# Antibody Fv edits against a Lutibacter HIRAN domain-containing protein

The binder, an antibody Fv, covers two neighboring parts of a HIRAN domain-containing protein from Lutibacter. One is a short loop and its flanking strands, where charged side chains mix with an isoleucine and a tyrosine. The other is a largely polar loop leading into a helix.

Target sequence: MSGRIKFEDRVFYISVRGIRFENSDGSSRTEYLLKLKPNDKLELVKEPDNIFDKHAVKIVYEKNLQIGYVPKELSSIISEYLESGLRYEIKHLNISRAEIGYRLSCEFNLKFSKEI

Starting Fv: VH: DVQLQESGPSLVKPSQTLSLTCSVTGDSITSRSWSWIRKFPGNRLEYMGYVSKDGSTYYNPSLKSRISITRDTSKNQYYLDLNSVTTEDTATYYCANGGLDYWGQGTLVTVSA VL: DIVLTQSPATLSVTPGNSVSLSCRASQSVDLFLHWYQQKSHESPRLLIKYASESESGIPSRFRGRGRGTRFRLSINSVETEDFGMYFCQQSYDPHLTFGGGTKLEIK

The two are predicted to dock like this:
Amino acid sequence: MSGRIKFEDRVFYISVRGIRFENSDGSSRTEYLLKLKPNDKLELVKEPDNIFDKHAVKIVYEKNLQIGYVPKELSSIISEYLESGLRYEIKHLNISRAEIGYRLSCEFNLKFSKEI
Amino acid sequence: DVQLQESGPSLVKPSQTLSLTCSVTGDSITSRSWSWIRKFPGNRLEYMGYVSKDGSTYYNPSLKSRISITRDTSKNQYYLDLNSVTTEDTATYYCANGGLDYWGQGTLVTVSA
Amino acid sequence: DIVLTQSPATLSVTPGNSVSLSCRASQSVDLFLHWYQQKSHESPRLLIKYASESESGIPSRFRGRGRGTRFRLSINSVETEDFGMYFCQQSYDPHLTFGGGTKLEIK
């Protein structure tokens, strides 16, 4: 962060990554995603000890049920926003099963603002 | 609510092109991807390919030089063309959506001299 | 190609008994494994998607489980209308493949 840059209200469009991988406890991210409902609350949790991305941000529900990661190309800026003092909301949660091959995707809007 | 119906010849001679039509009702042809599947004597199912919402196609590599899947949005139909058939192409042919949860009733095509 | 191997090829059962059908994938397909029933002179019918999720209208006696390379379809208390062919199908790869099928027949 250069020169104490102000963080403005901002919306990120998130496509959840890593859905096909298992969590470290052996649990299935795919299985958790299949159970997720539109009104379930998602949380962002930093993973600073991630050896592949020091800015990695996990996406979880029910405190610790990980469904994936914020995209790597956004992890640095979102990690900074998480430390900015701004609040965030997750809106327009969309879990879709792509018709071709029964693929799963999860997308949402991540909105940071001073007051929610 | 989506219904699919195959139509076309039941008998095709070797070396000719097998051409089938799938008529779709209950949904627009442009709202989904559409597949062709065939079942050989002996109950073996083979995925042949699809046409996607944007018109792009995927073909089973074993068929790629012989197969064409096209659609006509004005008629709400999509088509299978399989070139240079042999008796080994004798099968029941099914149309289905890309997710394979809606199937036509199937049509038996016999390839015989 | 991802090869799906179903066993047994034929399973004879007295109605009222329970059975379990096996599908083994040549590589992991995670949860992207689906089950179909096909009776004589009918089109395939989707029973189970994503290894364990029942399709709407499917009797609860049909249950699927598995992940990765090993999957099972259980039918508790087989009924006479359940006889026919059962296929597994993977959607992990866009080149969709089917298992060779298990014929469920009356003992």

Nothing here is measured in a lab: the structures are computed, and each effect is judged from the predicted interface. Numbering is sequential along each chain and follows no antibody scheme. Each mutant is built on, and compared with, the current lead, meaning the best design so far.

## Heavy-chain G99R and light-chain S91G

Heavy-chain G99R in CDR-H3 and light-chain S91G in CDR-L3 are together predicted to be beneficial. Heavy-chain G99 hydrogen bonds to target E99 and Y102 through its backbone. Arginine keeps the Y102 bond, lies against both residues and hydrogen bonds to the backbone of target R97.

Light-chain S91G gives up a hydrogen bond to the backbone of target G101, while neighboring light-chain Y92 gains a backbone bond to target R103. The arginine's reach and the room left by glycine may both help, but their effects cannot be separated. This mutant becomes the current lead.

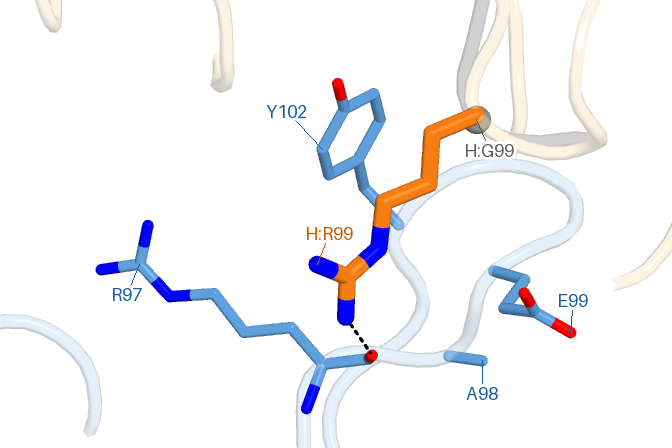
Heavy-chain G99R, with the old residue in gray, the new one in orange and target R97, A98, E99 and Y102 in blue. Only one of the repeated predictions is pictured each time, with dashes for its possible hydrogen bonds; the text follows the consensus of the predictions, so the two can differ.

## Heavy-chain G98A and light-chain L31R

Pairing heavy-chain G98A in CDR-H3 with light-chain L31R in CDR-L1 is computed to be highly unfavorable. In the current lead, the glycine grazes target E99 and I100, and the leucine rests on T30 and E31 of the target helix. The mutant cannot be placed reliably on the target. Crowding by the added methyl group or loss of the leucine's packing could be responsible. Neither edit is kept.

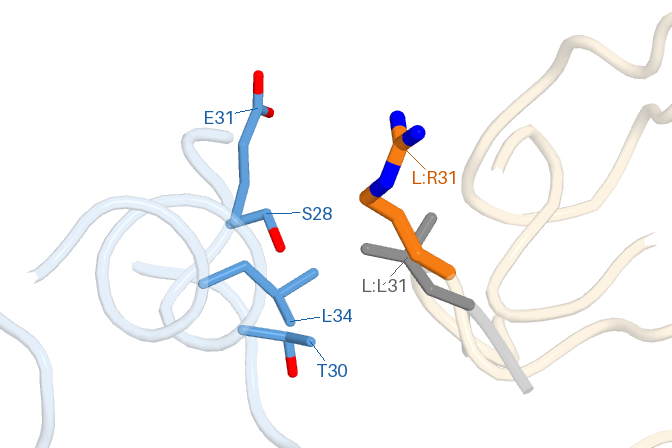
Light-chain L31R with target S28, T30, E31 and L34.

## Light-chain H34M and Y92D

Light-chain H34M in CDR-L1 plus Y92D in CDR-L3 is predicted to be neutral. Methionine preserves the histidine's contact with target Y102 but loses its hydrogen bond to the backbone of target G101. Aspartate retains the tyrosine's backbone bond to target R103 and adds salt bridges to target R20 and R103. Gains and losses may cancel, or the new charge pairs may barely repay the cost of shedding water. The current lead stands.

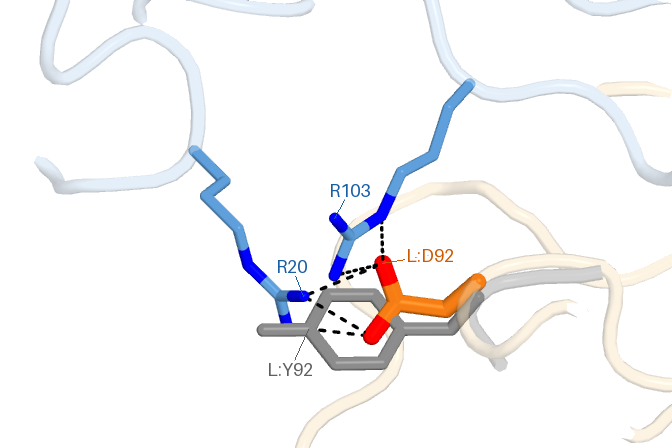
Light-chain Y92D with target R20 and R103.

## Light-chain Y50L

With light-chain Y50L in CDR-L2, the Fv is expected to be a stronger binder. Tyrosine touches target L34, R97, Y102 and L104 and hydrogen bonds to the Y102 backbone. Leucine keeps only the packing against R97 and Y102, while light-chain R67 gains a salt bridge to target E31. A smaller hydrophobic side chain may let the surrounding interface settle better despite touching less itself. The edit is carried forward.

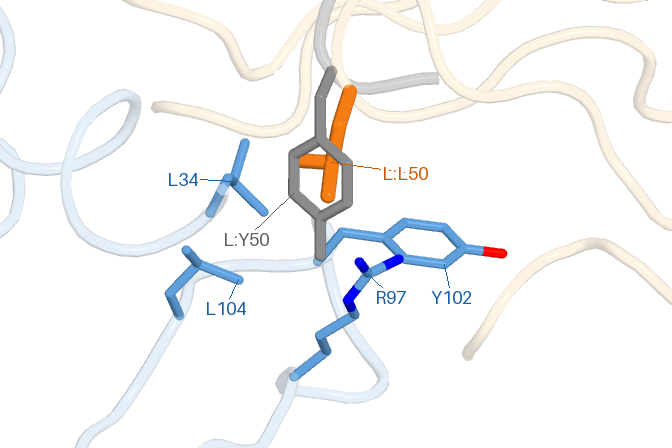
Light-chain Y50L with target L34, R97, Y102 and L104.

## Heavy-chain S33H and light-chain F32W

The mutant combining heavy-chain S33H in CDR-H1 and light-chain F32W in CDR-L1 is far less likely to bind, by the model. Histidine keeps the serine's backbone bond to target E99 but trades its side-chain hydrogen bond for packing against target E99 and I100.

Light-chain F32 sits against target T30, Y102 and R103, and tryptophan extends to target R20 and L104 as well. Meanwhile, heavy-chain R99 loses its backbone bond to target Y102, and light-chain R67 its salt bridge to target E31. The added bulk may shift the interface, though this pair cannot show which edit is responsible. Both are dropped.

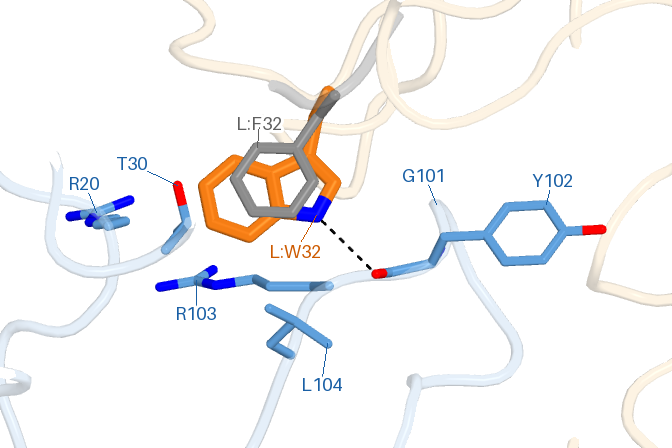
Light-chain F32W with target R20, T30, Y102, R103 and L104.

## Heavy-chain R32N

Heavy-chain R32N in CDR-H1 is predicted to be harmful. Both side chains only brush target E99. Elsewhere, heavy-chain K53 gains a salt bridge to that glutamate, heavy-chain R99 switches its backbone bond from target Y102 to E99, and light-chain L50 leaves target R97. These mixed shifts offer no clear explanation, although arginine may attract the glutamate from a distance. The arginine stays.

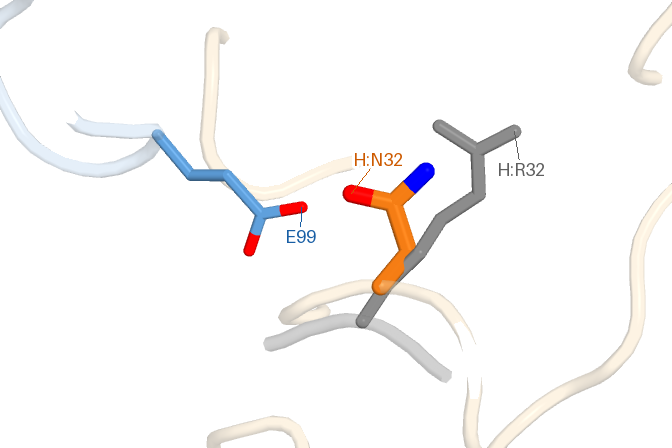
Heavy-chain R32N with target E99.

## Light-chain F32W

On its own, light-chain F32W is predicted to be strongly deleterious. Tryptophan keeps the phenylalanine's contacts with target T30, Y102 and R103 and adds L104, but light-chain Y92 loses its backbone bond to target R103. The larger ring probably disturbs a site that phenylalanine already fills. This edit could by itself account for the result of its pairing with heavy-chain S33H, and it is not kept.

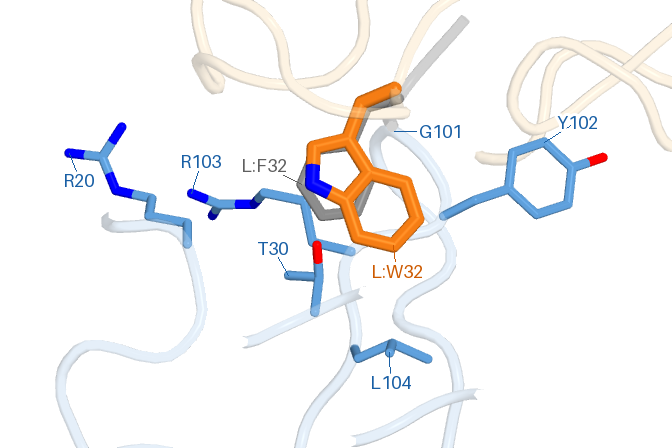
Light-chain F32W with target T30, Y102, R103 and L104.

## Light-chain E53R

Light-chain E53R in CDR-L2 is expected to give a weaker binder. Glutamate forms a salt bridge with target R97, whereas arginine lies against target L34. Light-chain L50 also loses contact with target R97, and the positive charge of heavy-chain R99 now sits near that residue. The glutamate likely balances an otherwise positive patch, and it remains in the current lead.

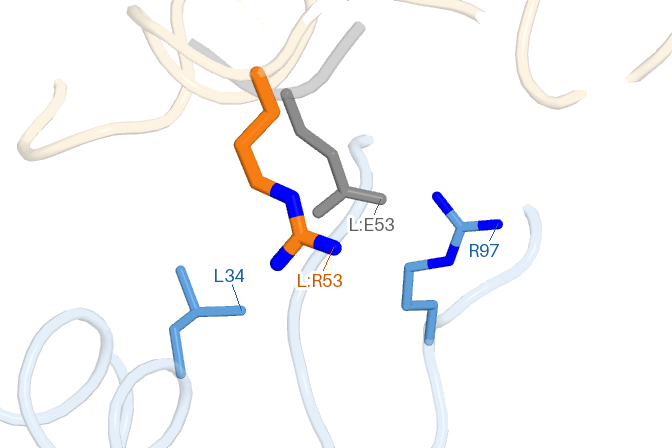
Light-chain E53R with target L34 and R97.

## Light-chain G91R

By the model, light-chain G91R in CDR-L3 makes the Fv much less likely to bind. Glycine lies just within reach of target G101 and R103, and with arginine no dependable complex emerges. A long, positive side chain plausibly lacks room beside the target loop and may be repelled by target R103. The edit is discarded.

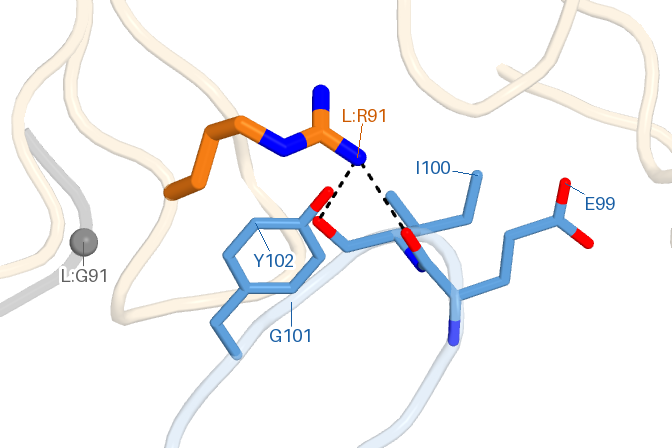
Light-chain G91R with target E99, I100, G101 and Y102.

## Light-chain D30E and L50Y

Light-chain D30E in CDR-L1, combined with the CDR-L2 reversion L50Y, is computed to be very unfavorable. In the current lead, the aspartate hydrogen bonds to target S28 and T30, and the leucine contacts target R97 and Y102. The mutant's placement is too uncertain to assign contacts. Earlier designs with this tyrosine do dock in the model, which suggests that the longer glutamate fits poorly, at least alongside it. Neither edit is retained.

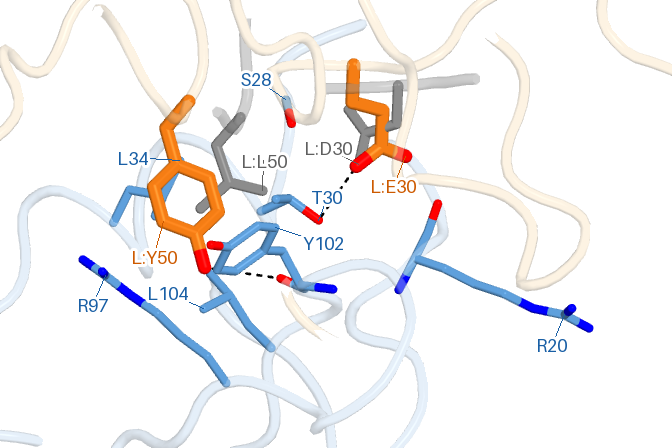
Light-chain L50Y and D30E with target S28, T30, L34, R97 and Y102.

## Heavy-chain G98Y

Heavy-chain G98Y in CDR-H3 is predicted to be very harmful. Glycine makes glancing contact with target E99 and I100, and the tyrosine mutant has no trustworthy bound structure. As the mutant containing G98A fares similarly, this position may lack space for a side chain or need a backbone shape that favors glycine. The current lead is unchanged.

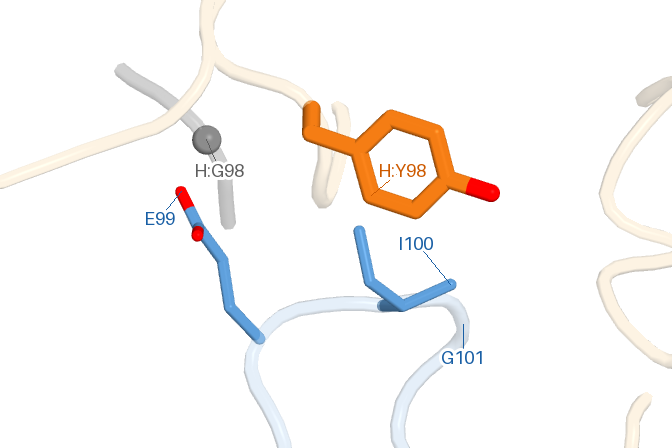
Heavy-chain G98Y with target E99, I100 and G101.

## Heavy-chain Y50P and light-chain F32W

A much weaker binder is expected from heavy-chain Y50P in CDR-H2 together with light-chain F32W. The original tyrosine leans on target I100, and the phenylalanine on target T30, Y102 and R103. The model finds no convincing arrangement for the mutant. Proline removes an aromatic surface and may distort the backbone, but its share is unclear because F32W alone is already predicted to be so costly. Both edits are set aside.

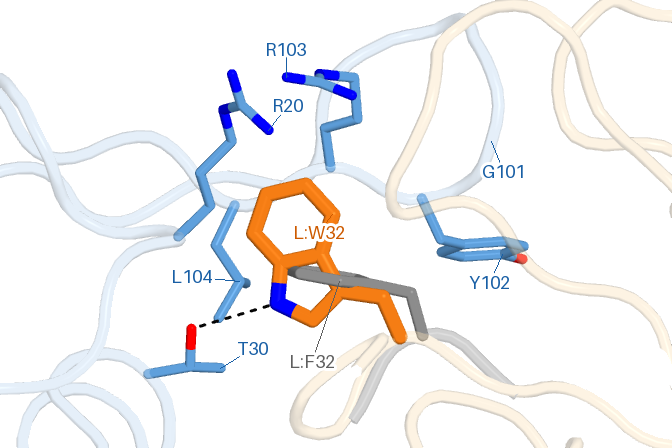
Light-chain F32W with target T30, G101, Y102 and R103.

## Light-chain P94G

Light-chain P94G in CDR-L3 is predicted to be helpful. Proline, which contacts target R103 in the starting design, only skims target I100 in the current lead. Glycine has no persistent target contact. Light-chain H34 also loses its bond to target G101, and light-chain Y92 its packing against target R20, so the contacts do not explain the gain. A more flexible loop is one possibility. The mutant becomes the current lead.

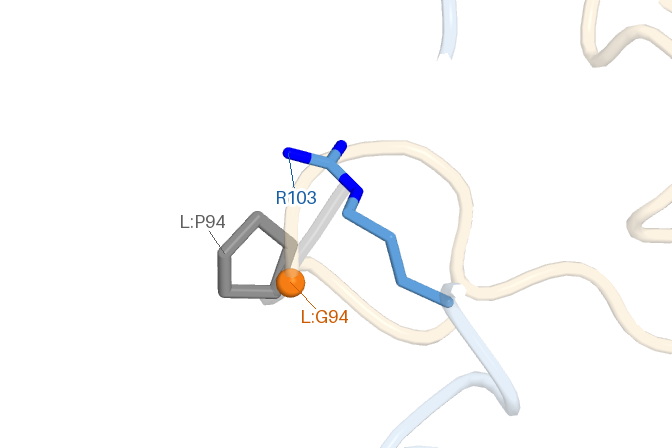
Light-chain P94G with target R103.

## Light-chain F32W on the P94G background

With light-chain G94 in place, light-chain F32W is again computed to be strongly unfavorable. Tryptophan keeps target T30 and R103 and reaches L104, but gives up the phenylalanine's contact with target Y102. The backbone bond from light-chain Y92 to target R103 is also lost. Any extra freedom in CDR-L3 seems insufficient to accommodate the larger ring, and phenylalanine stays.

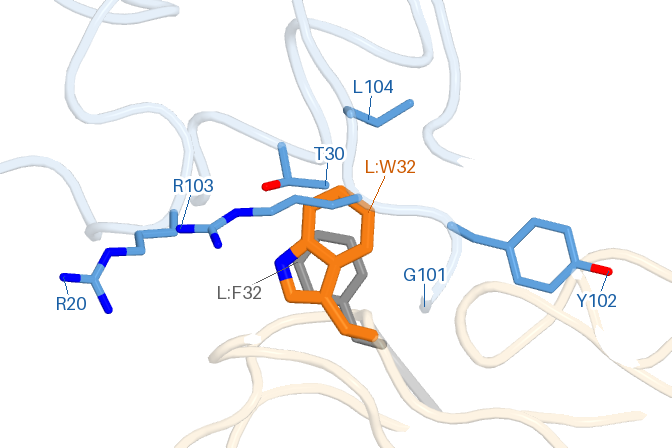
Light-chain F32W among target R20, T30, Y102, R103 and L104.

## Heavy-chain S33A

Heavy-chain S33A in CDR-H1 is predicted to be harmless, with no clear gain. Alanine loses the serine's side-chain hydrogen bond to target E99, keeps the backbone one and adds contact with target I100. The hydroxyl appears dispensable, perhaps because the new packing compensates. The edit is not adopted.

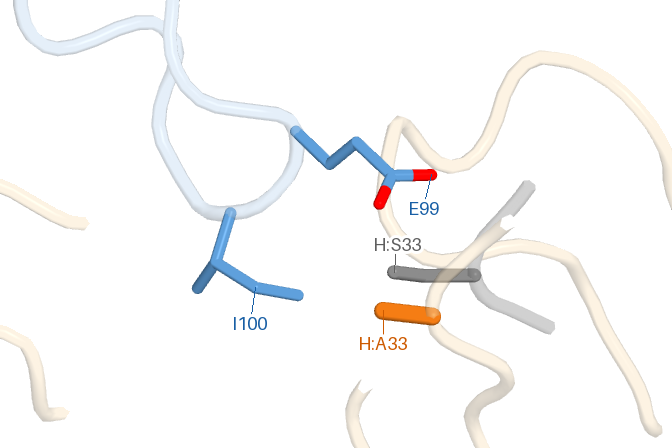
Heavy-chain S33A with target E99 and I100.

## Heavy-chain G99R with light-chain Y50L, S91G and P94G

The best design overall carries these four edits. It is expected to be a far stronger binder than the starting Fv, although confidence in its predicted interface is only moderate.

Final Fv: VH: DVQLQESGPSLVKPSQTLSLTCSVTGDSITSRSWSWIRKFPGNRLEYMGYVSKDGSTYYNPSLKSRISITRDTSKNQYYLDLNSVTTEDTATYYCANGRLDYWGQGTLVTVSA VL: DIVLTQSPATLSVTPGNSVSLSCRASQSVDLFLHWYQQKSHESPRLLIKLASESESGIPSRFRGRGRGTRFRLSINSVETEDFGMYFCQQGYDGHLTFGGGTKLEIK

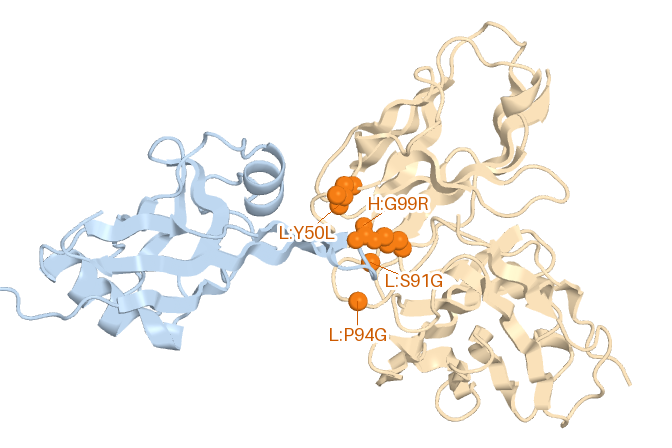
The whole final complex, with the target in pale blue, the binder in pale orange and side chains that differ from the start as orange spheres.

## What this target wants from a binder

The predictions favor a close fit around target R97 through R103. Target Y102 is central, contacted by heavy-chain R99 and light-chain F32, H34 and L50. Moderate hydrophobic bulk is preferred there: phenylalanine over tryptophan at light-chain 32, and leucine over tyrosine at light-chain 50. Heavy-chain Y50 covers target I100.

Glycine is favored at heavy-chain 98 and light-chain 91 and 94, although the benefit of light-chain G91 over serine is seen only together with heavy-chain R99. Among charged residues, the predictions favor keeping light-chain E53 opposite target R97 and heavy-chain R32 near target E99. Light-chain D30 and R67 supply polar contacts to the target's other loop, while heavy-chain 33 accepts serine or alanine.

The predictions argue against large side chains at heavy-chain 98 or light-chain 91, tryptophan at light-chain 32 and a positive charge at light-chain 53. Extra contacts alone do not reliably improve predicted binding to this surface.